# Fitting a nanobody to a bacterial glutaredoxin

Start with a phenylalanine. It sits on a helix of our target, a glutaredoxin family protein from Weissella viridescens, and offers a broad, oily ring at a site that also holds isoleucines and lysines. Our binder is a nanobody of 122 residues. Every structure and every effect on binding here comes from computation, with nothing measured.

The target: MEVTVYSKNNCGKCSFVKNNLKQFGVDFKEINVDEDDKERAKLNAKGISSMPYVEYEGGSFTGVDIIGLKAIKELANDL

The starting nanobody: QVQLQESGGGLVQPGGSLTLSCAASGYIDGLDGDGWFRQAPGKENEGVAAIDIEYGFETYADSVKGRFTISRDNAKDTVYLRMNSLKPEDTAIYYCASWPNYPYYDDEDEYWGQGTQVTVSS

Predicted complex (target, then binder):
């Protein structure tokens, strides 16, 4: 399962989401948009300006989406 | 417009307990989650605990798991953080926040309180 977390600096929501995924044993790719102007522009073009932004095979969400995090955990357990 | 007001912070000795409250007022329809965040001087903001408004699912930072409990009283639109076994490293300004959970929203669609200081010192 491929999970990508887009984050920014000084972001408590971002660290919380990443820590939850680590607790679930879910590997993820992190892209920090404060360090990657091309990725920030890509997300802005899609109308996404709030971090964290999480993409996974079952969908996507922004912020701390506890239901979305649970969905990722359940998908990871099915593997 | 939603306003969040924290209360319950203060000075406590190591091993002590505090309960923080965050009362929401205004139009809260469309918000899906509440959480507590903290920031100590010279440190980045970090998430402490979060709860889903509709289903009540909870999650915690590893550093507070087993010591802190988040809960919500939906009738009062108030979220709580009960903090037990407090340590000096828990010293920080604690902020409550409330947000929608959909794939797109601006930071302006989320609400933050002004913060309440918690100091754990002997």

Numbering runs sequentially along each chain, without an antibody scheme. That phenylalanine is the target's F16, met by the binder's CDR2 loop, while CDR3 reaches toward the target's K8, S50 and V64. Every swap is in the binder, and each mutant is compared with the parent, the best design so far.

## 1. Leucine at position 50

We begin in CDR2 with A to L at position 50, where the alanine rests against the target's F16 and I66. The mutant is a poorer predicted binder. It cannot be placed reliably on the target, perhaps because leucine needs more room than this spot allows.

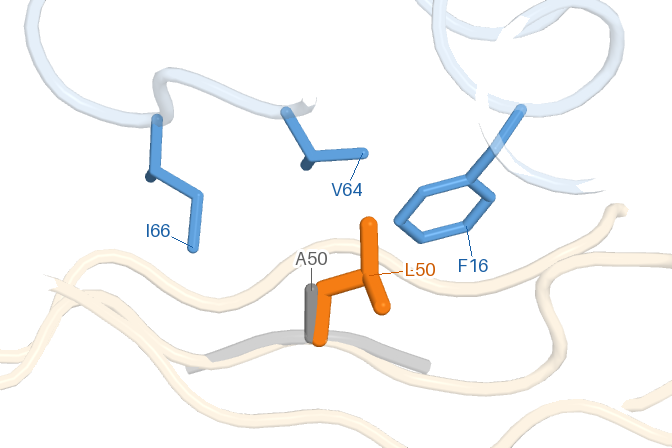
A to L at position 50, overlaid on the parent's pose, with the old side chain gray, the new one orange and target F16, V64 and I66 blue. The close-ups each come from a single predicted structure, whose polar contacts are dashed; the text follows the consensus of the predictions, so the two can differ.

## 2. Phenylalanine at position 50

Now take A to F at position 50, putting a ring where the methyl group meets target F16 and I66. Predicted affinity falls, and again the binding mode is uncertain. Both larger residues suit an oily surface chemically, so size is the likely problem.

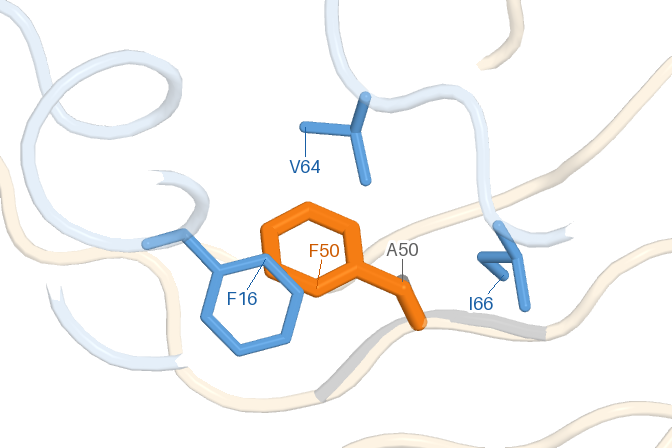
A to F at position 50, overlaid on the parent's pose near target F16, V64 and I66.

## 3. Aspartate at position 110

In CDR3 we have E to D at position 110, shortening an acid that forms a salt bridge with target K13. This is predicted to improve binding, and the mutant becomes the parent. The bridge survives, and binder Y105 gains a hydrogen bond to K13, although binder A50 and D52 loosen from I66. A shorter acid may hold the lysine in a more useful place.

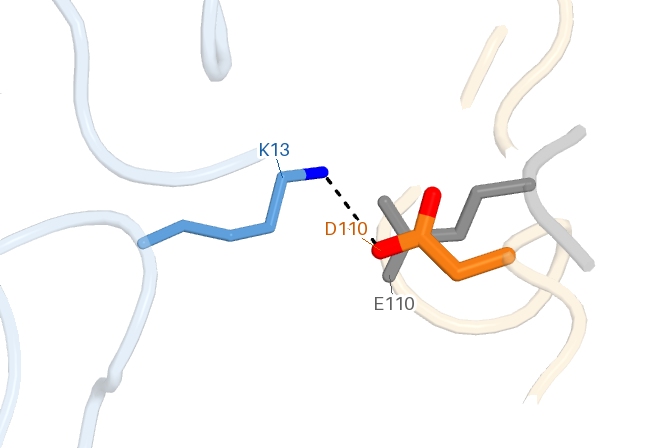
E to D at position 110, with target K13.

## 4. Positions 51 and 105

Here I to F at position 51 comes with Y to D at position 105. The CDR2 isoleucine only grazes target I66, while the tyrosine bonds to K13 and lies against S50. Predicted affinity falls steeply. No dependable model of the complex emerges, and we cannot divide the blame between the swaps.

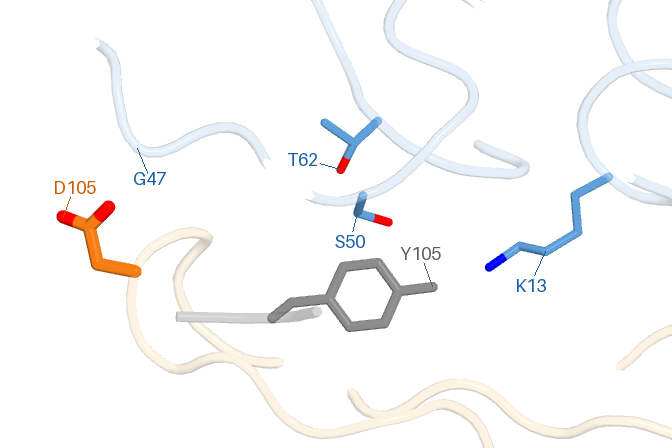
Y to D at position 105, overlaid on the parent's pose near target K13, G47, S50 and T62.

## 5. Glutamate at position 57

Back in CDR2, F to E at position 57 replaces a ring that leans on target K70. The mutant is a better predicted binder and takes over as parent. The glutamate forms a salt bridge with K70 and touches I67. Elsewhere, the backbone of binder E58 bonds to K70, and binder D107 pairs with K13. Opposite charges plausibly help, though the gain may be spread across these changes.

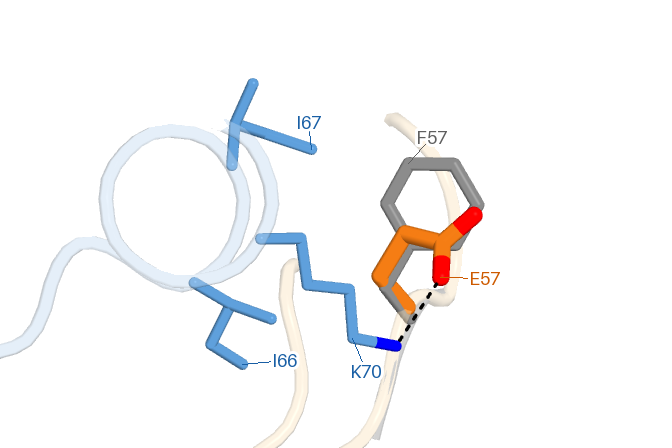
F to E at position 57, with target I66, I67 and K70.

## 6. Leucine at position 107

Consider D to L at position 107. This CDR3 aspartate forms salt bridges with target K8 and K13, and hydrogen bonds with S50 and the M51 backbone. The swap is predicted to impair binding severely. Leucine keeps no lasting hold on the target, and some CDR2 contacts slip too. Its hydrocarbon side chain cannot accept hydrogen bonds or balance a lysine, which probably explains the loss.

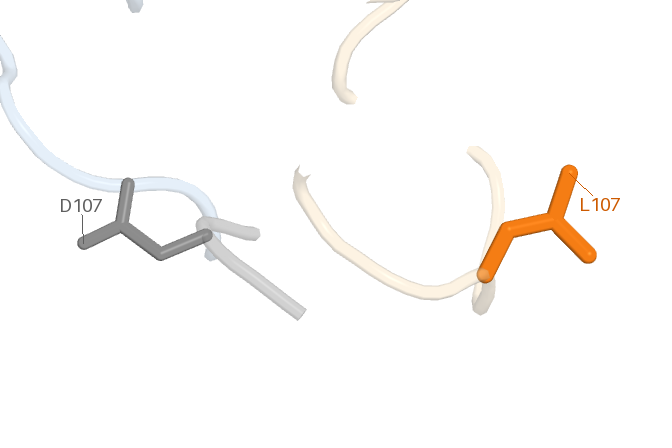
D to L at position 107, with the parent overlaid on the mutant's pose and no target residue near enough to draw.

## 7. Proline at position 105

With Y to P at position 105, we remove the tyrosine that hydrogen-bonds to target K13. Predicted affinity is essentially unchanged, so the parent stays. Proline only brushes S50 and T62, while binder Y104 settles against I48. In this version of the loop, the bond to K13 seems dispensable.

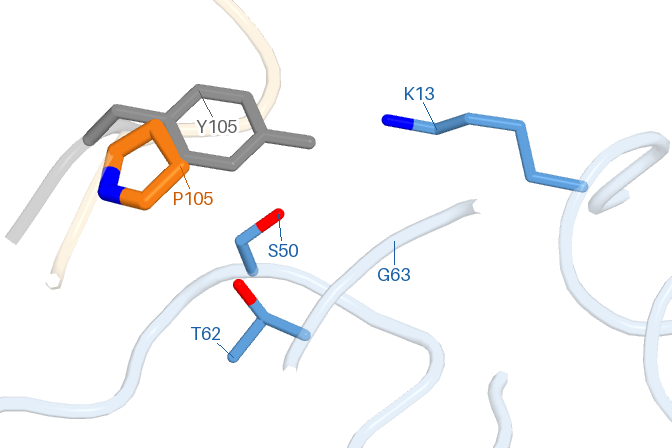
Y to P at position 105, with target K13, S50, T62 and G63.

## 8. Threonine at position 58

Next is E to T at position 58, a CDR2 residue whose backbone bonds to target K70. Predicted affinity holds level, and we keep the parent. Threonine makes the same bond, as we might expect of a contact that uses the main chain.

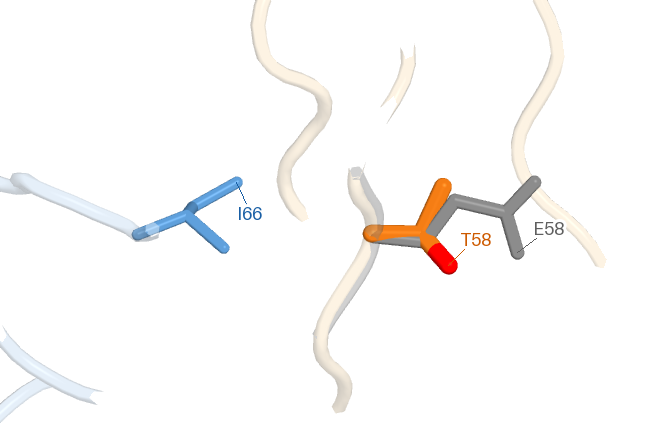
E to T at position 58, with target I66.

## 9. Positions 52 and 105

This mutant combines D to W at position 52 with Y to T at position 105. The CDR2 aspartate skims target I66 and I67, and the tyrosine bonds to K13. It is a much poorer predicted binder. Tryptophan lies against V64 and I66, and the threonine backbone bonds to S50, but binder E57, E58 and T59 each lose a contact. The bulky ring may displace CDR2, although neither swap is tested alone.

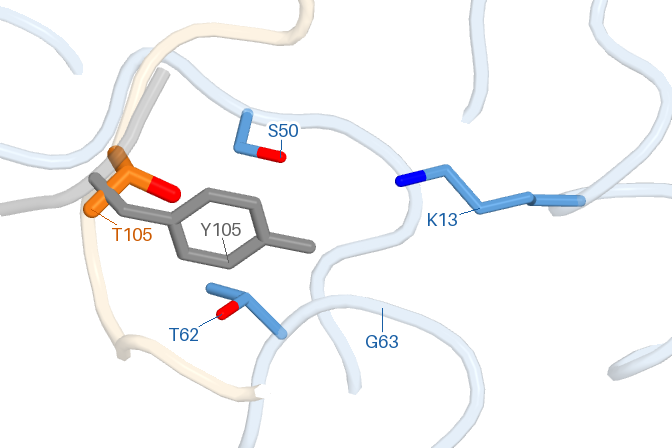
Y to T at position 105, with target K13, S50, T62 and G63.

## 10. Positions 59 and 104

We pair T to S at position 59 with Y to K at position 104. The CDR2 threonine touches target F16, N20 and I66 and hydrogen-bonds to N20; the CDR3 tyrosine rests on G47. Together the swaps are predicted to impair binding. Serine keeps F16 and the bond to N20 but loses I66, and lysine hardly reaches G47. The missing methyl, the missing ring or the added charge could be responsible.

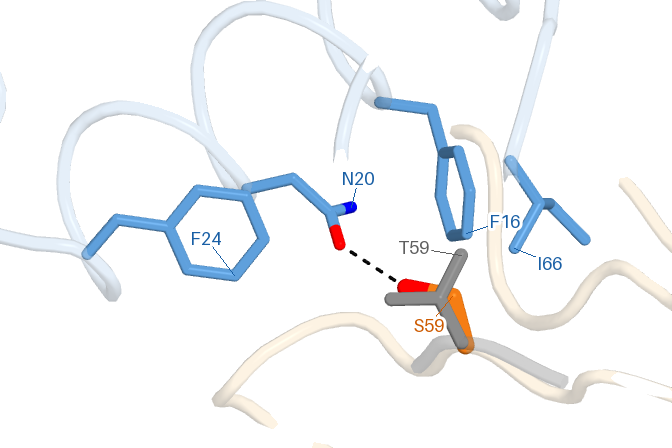
T to S at position 59, with target F16, N20, F24 and I66.

## 11. Positions 106 and 107

Two CDR3 acids change: D to Y at position 106 and D to Q at position 107. The first just brushes target S49 and S50, while the second engages K8, K13, S50 and M51. Predicted affinity falls sharply, and the mutant finds no trustworthy placement. Glutamine can hydrogen-bond but carries no charge. Given the leucine result, losing D107 is the likely cause, though the tyrosine may contribute.

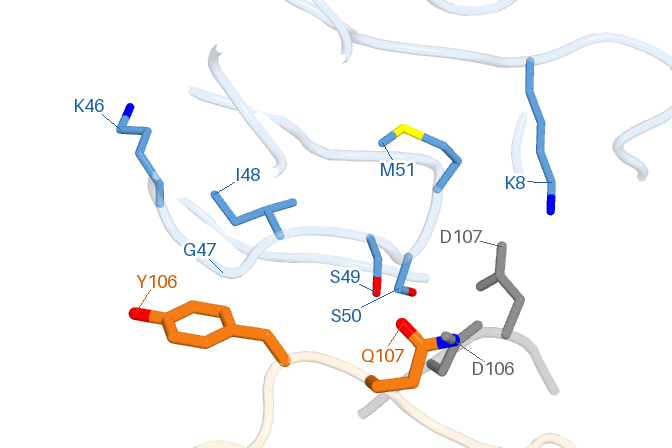
D to Y at position 106 and D to Q at position 107, overlaid on the parent's pose near target K8, S49, S50 and M51.

## 12. Positions 50 and 104

Now A to G at position 50 accompanies Y to R at position 104. The alanine contacts target F16 and I66, and the tyrosine contacts G47. The result is a far poorer predicted binder. Glycine scarcely meets F16, arginine bonds to the V64 backbone, and binder A61 comes away from F16. Removing the methyl may leave a gap, but the arginine could equally be at fault.

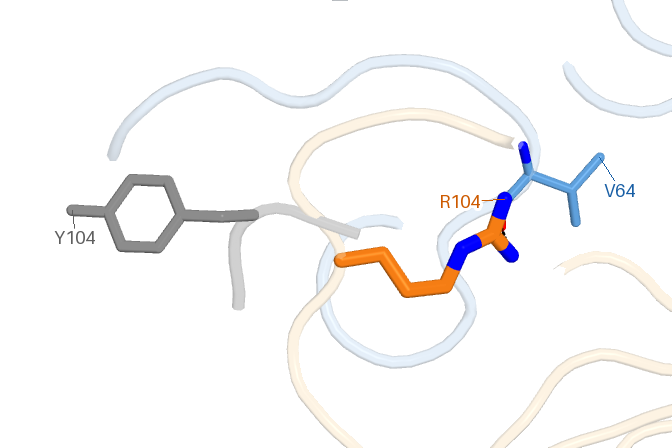
Y to R at position 104, with target V64 and the parent overlaid on the mutant's pose.

## 13. Tyrosine at position 57

E to Y at position 57 replaces the acid that touches target I67 and pairs with K70. Predicted affinity is about the same, and the parent stands. Tyrosine lies against both residues without a salt bridge, so charge is apparently not essential here. Glutamate and tyrosine both reach I67, which the phenylalanine did not just before its replacement; that may be their shared advantage.

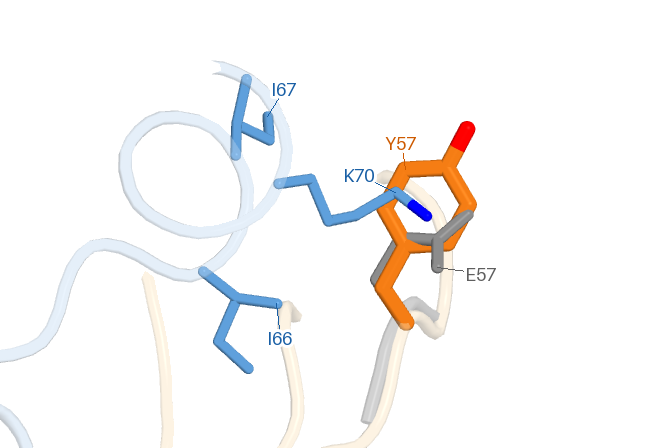
E to Y at position 57, with target I66, I67 and K70.

## 14. Positions 100 and 104

Within CDR3, we make P to R at position 100 and Y to G at position 104. The proline has no stable target contact, and the tyrosine lies on target G47. Predicted affinity rises, and both swaps enter the parent.

Arginine makes no lasting contact either, but the glycine backbone hydrogen-bonds to G47 and S49. Binder N101 now bonds to T62 and V64, and binder W99 leans on K13. Removing a proline and adding a glycine both free the backbone, so either could help the loop settle against the target.

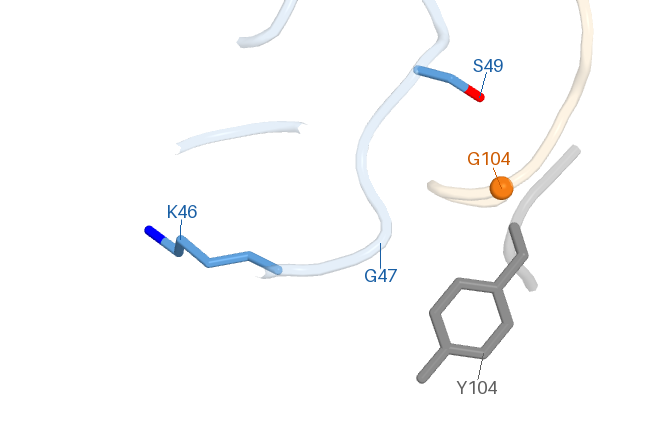
Y to G at position 104, with target K46, G47 and S49.

## 15. Positions 58 and 108

On this parent, E to T at position 58 joins E to P at position 108. The first glutamate bonds to target K70 through its backbone; the second, in CDR3, has no persistent contact. The pair is predicted to impair binding. Threonine keeps the K70 bond and proline touches S50, but binder Y105 loses S49 and S50. Since the threonine was harmless earlier, we suspect that proline distorts the loop.

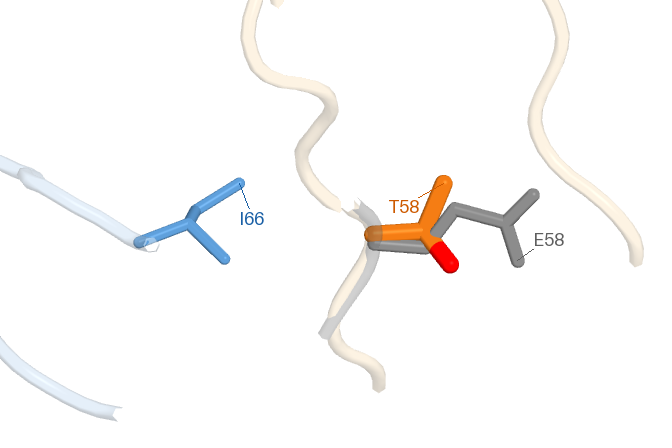
E to T at position 58, with target I66.

## 16. Position 105 revisited

We return to Y to P at position 105, where the tyrosine now rests on target S50 and bonds to S49 through its backbone. This time the mutant is a poorer predicted binder. Proline makes only glancing contact with S49, and binder D107 loses its bridge to K13. Proline has no backbone NH and restricts the chain, which may matter more now that the loop lies along the target.

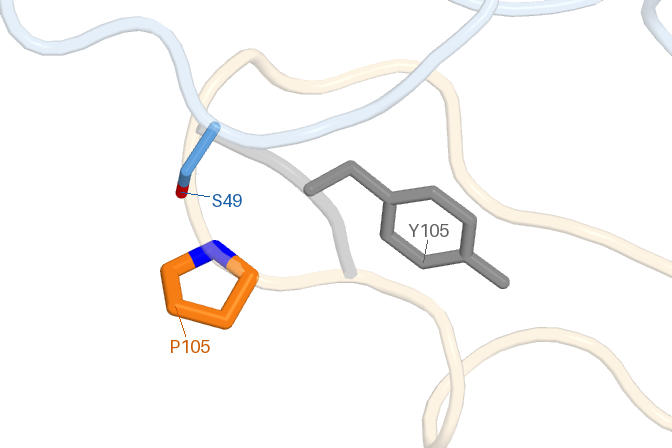
Y to P at position 105, with target S49 and the parent overlaid on the mutant's pose.

## 17. Position 58 revisited

Here is E to T at position 58 alone, again at the backbone link to target K70. Predicted affinity hardly moves, and the parent is retained. The bond persists, which points to the proline at 108 as the likely liability in mutant 15.

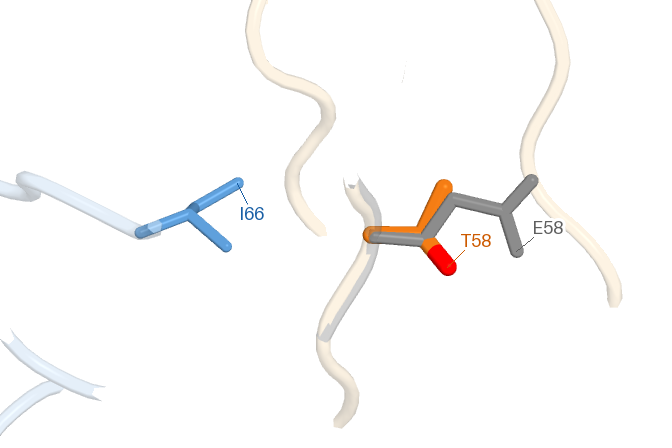
E to T at position 58, shown beside target I66.

## 18. Positions 58 and 105

Take E to T at position 58 together with Y to P at position 105, residues that contact target K70 and the S49–S50 loop, respectively. Predicted affinity falls. The K70 bond remains, but proline nearly loses S49, and binder W99 and D107 both let go of K13. The single swaps suggest that proline accounts for the decline.

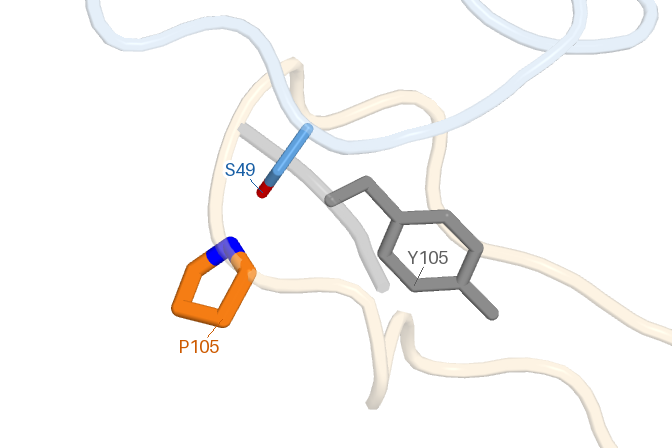
Y to P at position 105 in the double mutant, with target S49 and the parent overlaid on the new pose.

## What this target wants

The best design is mutant 14, a far better predicted binder than the start, with a confidently modelled interface. It carries F to E at position 57, P to R at position 100, Y to G at position 104 and E to D at position 110.

Its sequence: QVQLQESGGGLVQPGGSLTLSCAASGYIDGLDGDGWFRQAPGKENEGVAAIDIEYGEETYADSVKGRFTISRDNAKDTVYLRMNSLKPEDTAIYYCASWRNYPGYDDEDDYWGQGTQVTVSS

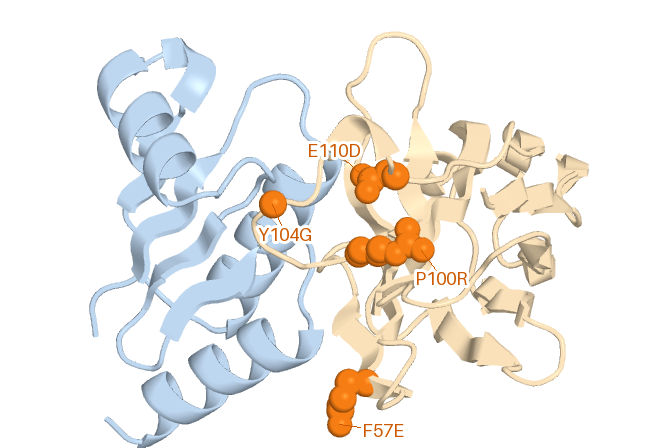
The final complex, with the target pale blue, the binder pale orange and the side chains that differ from the start as orange spheres.

The predictions favor acids facing the target's lysines. Binder D107 matters most, engaging K8, K13, S50 and M51, and aspartate does better than glutamate at 110, beside K13.

Against target F16 and I66, they favor a close fit with modest side chains: alanine at binder position 50 and, less certainly, threonine at 59, which also bonds to N20. Position 57 takes glutamate or tyrosine against I67 and K70, while 58 works through its backbone and tolerates threonine.

In CDR3, the models keep W99 against target K13 and V64, and favor a loop whose backbone can bond to G47, S49 and T62, obtained here with R100 and G104 together. They argue against extra bulk at 50, an uncharged residue at 107, and proline at 105 or probably 108 once the loop lies along the target.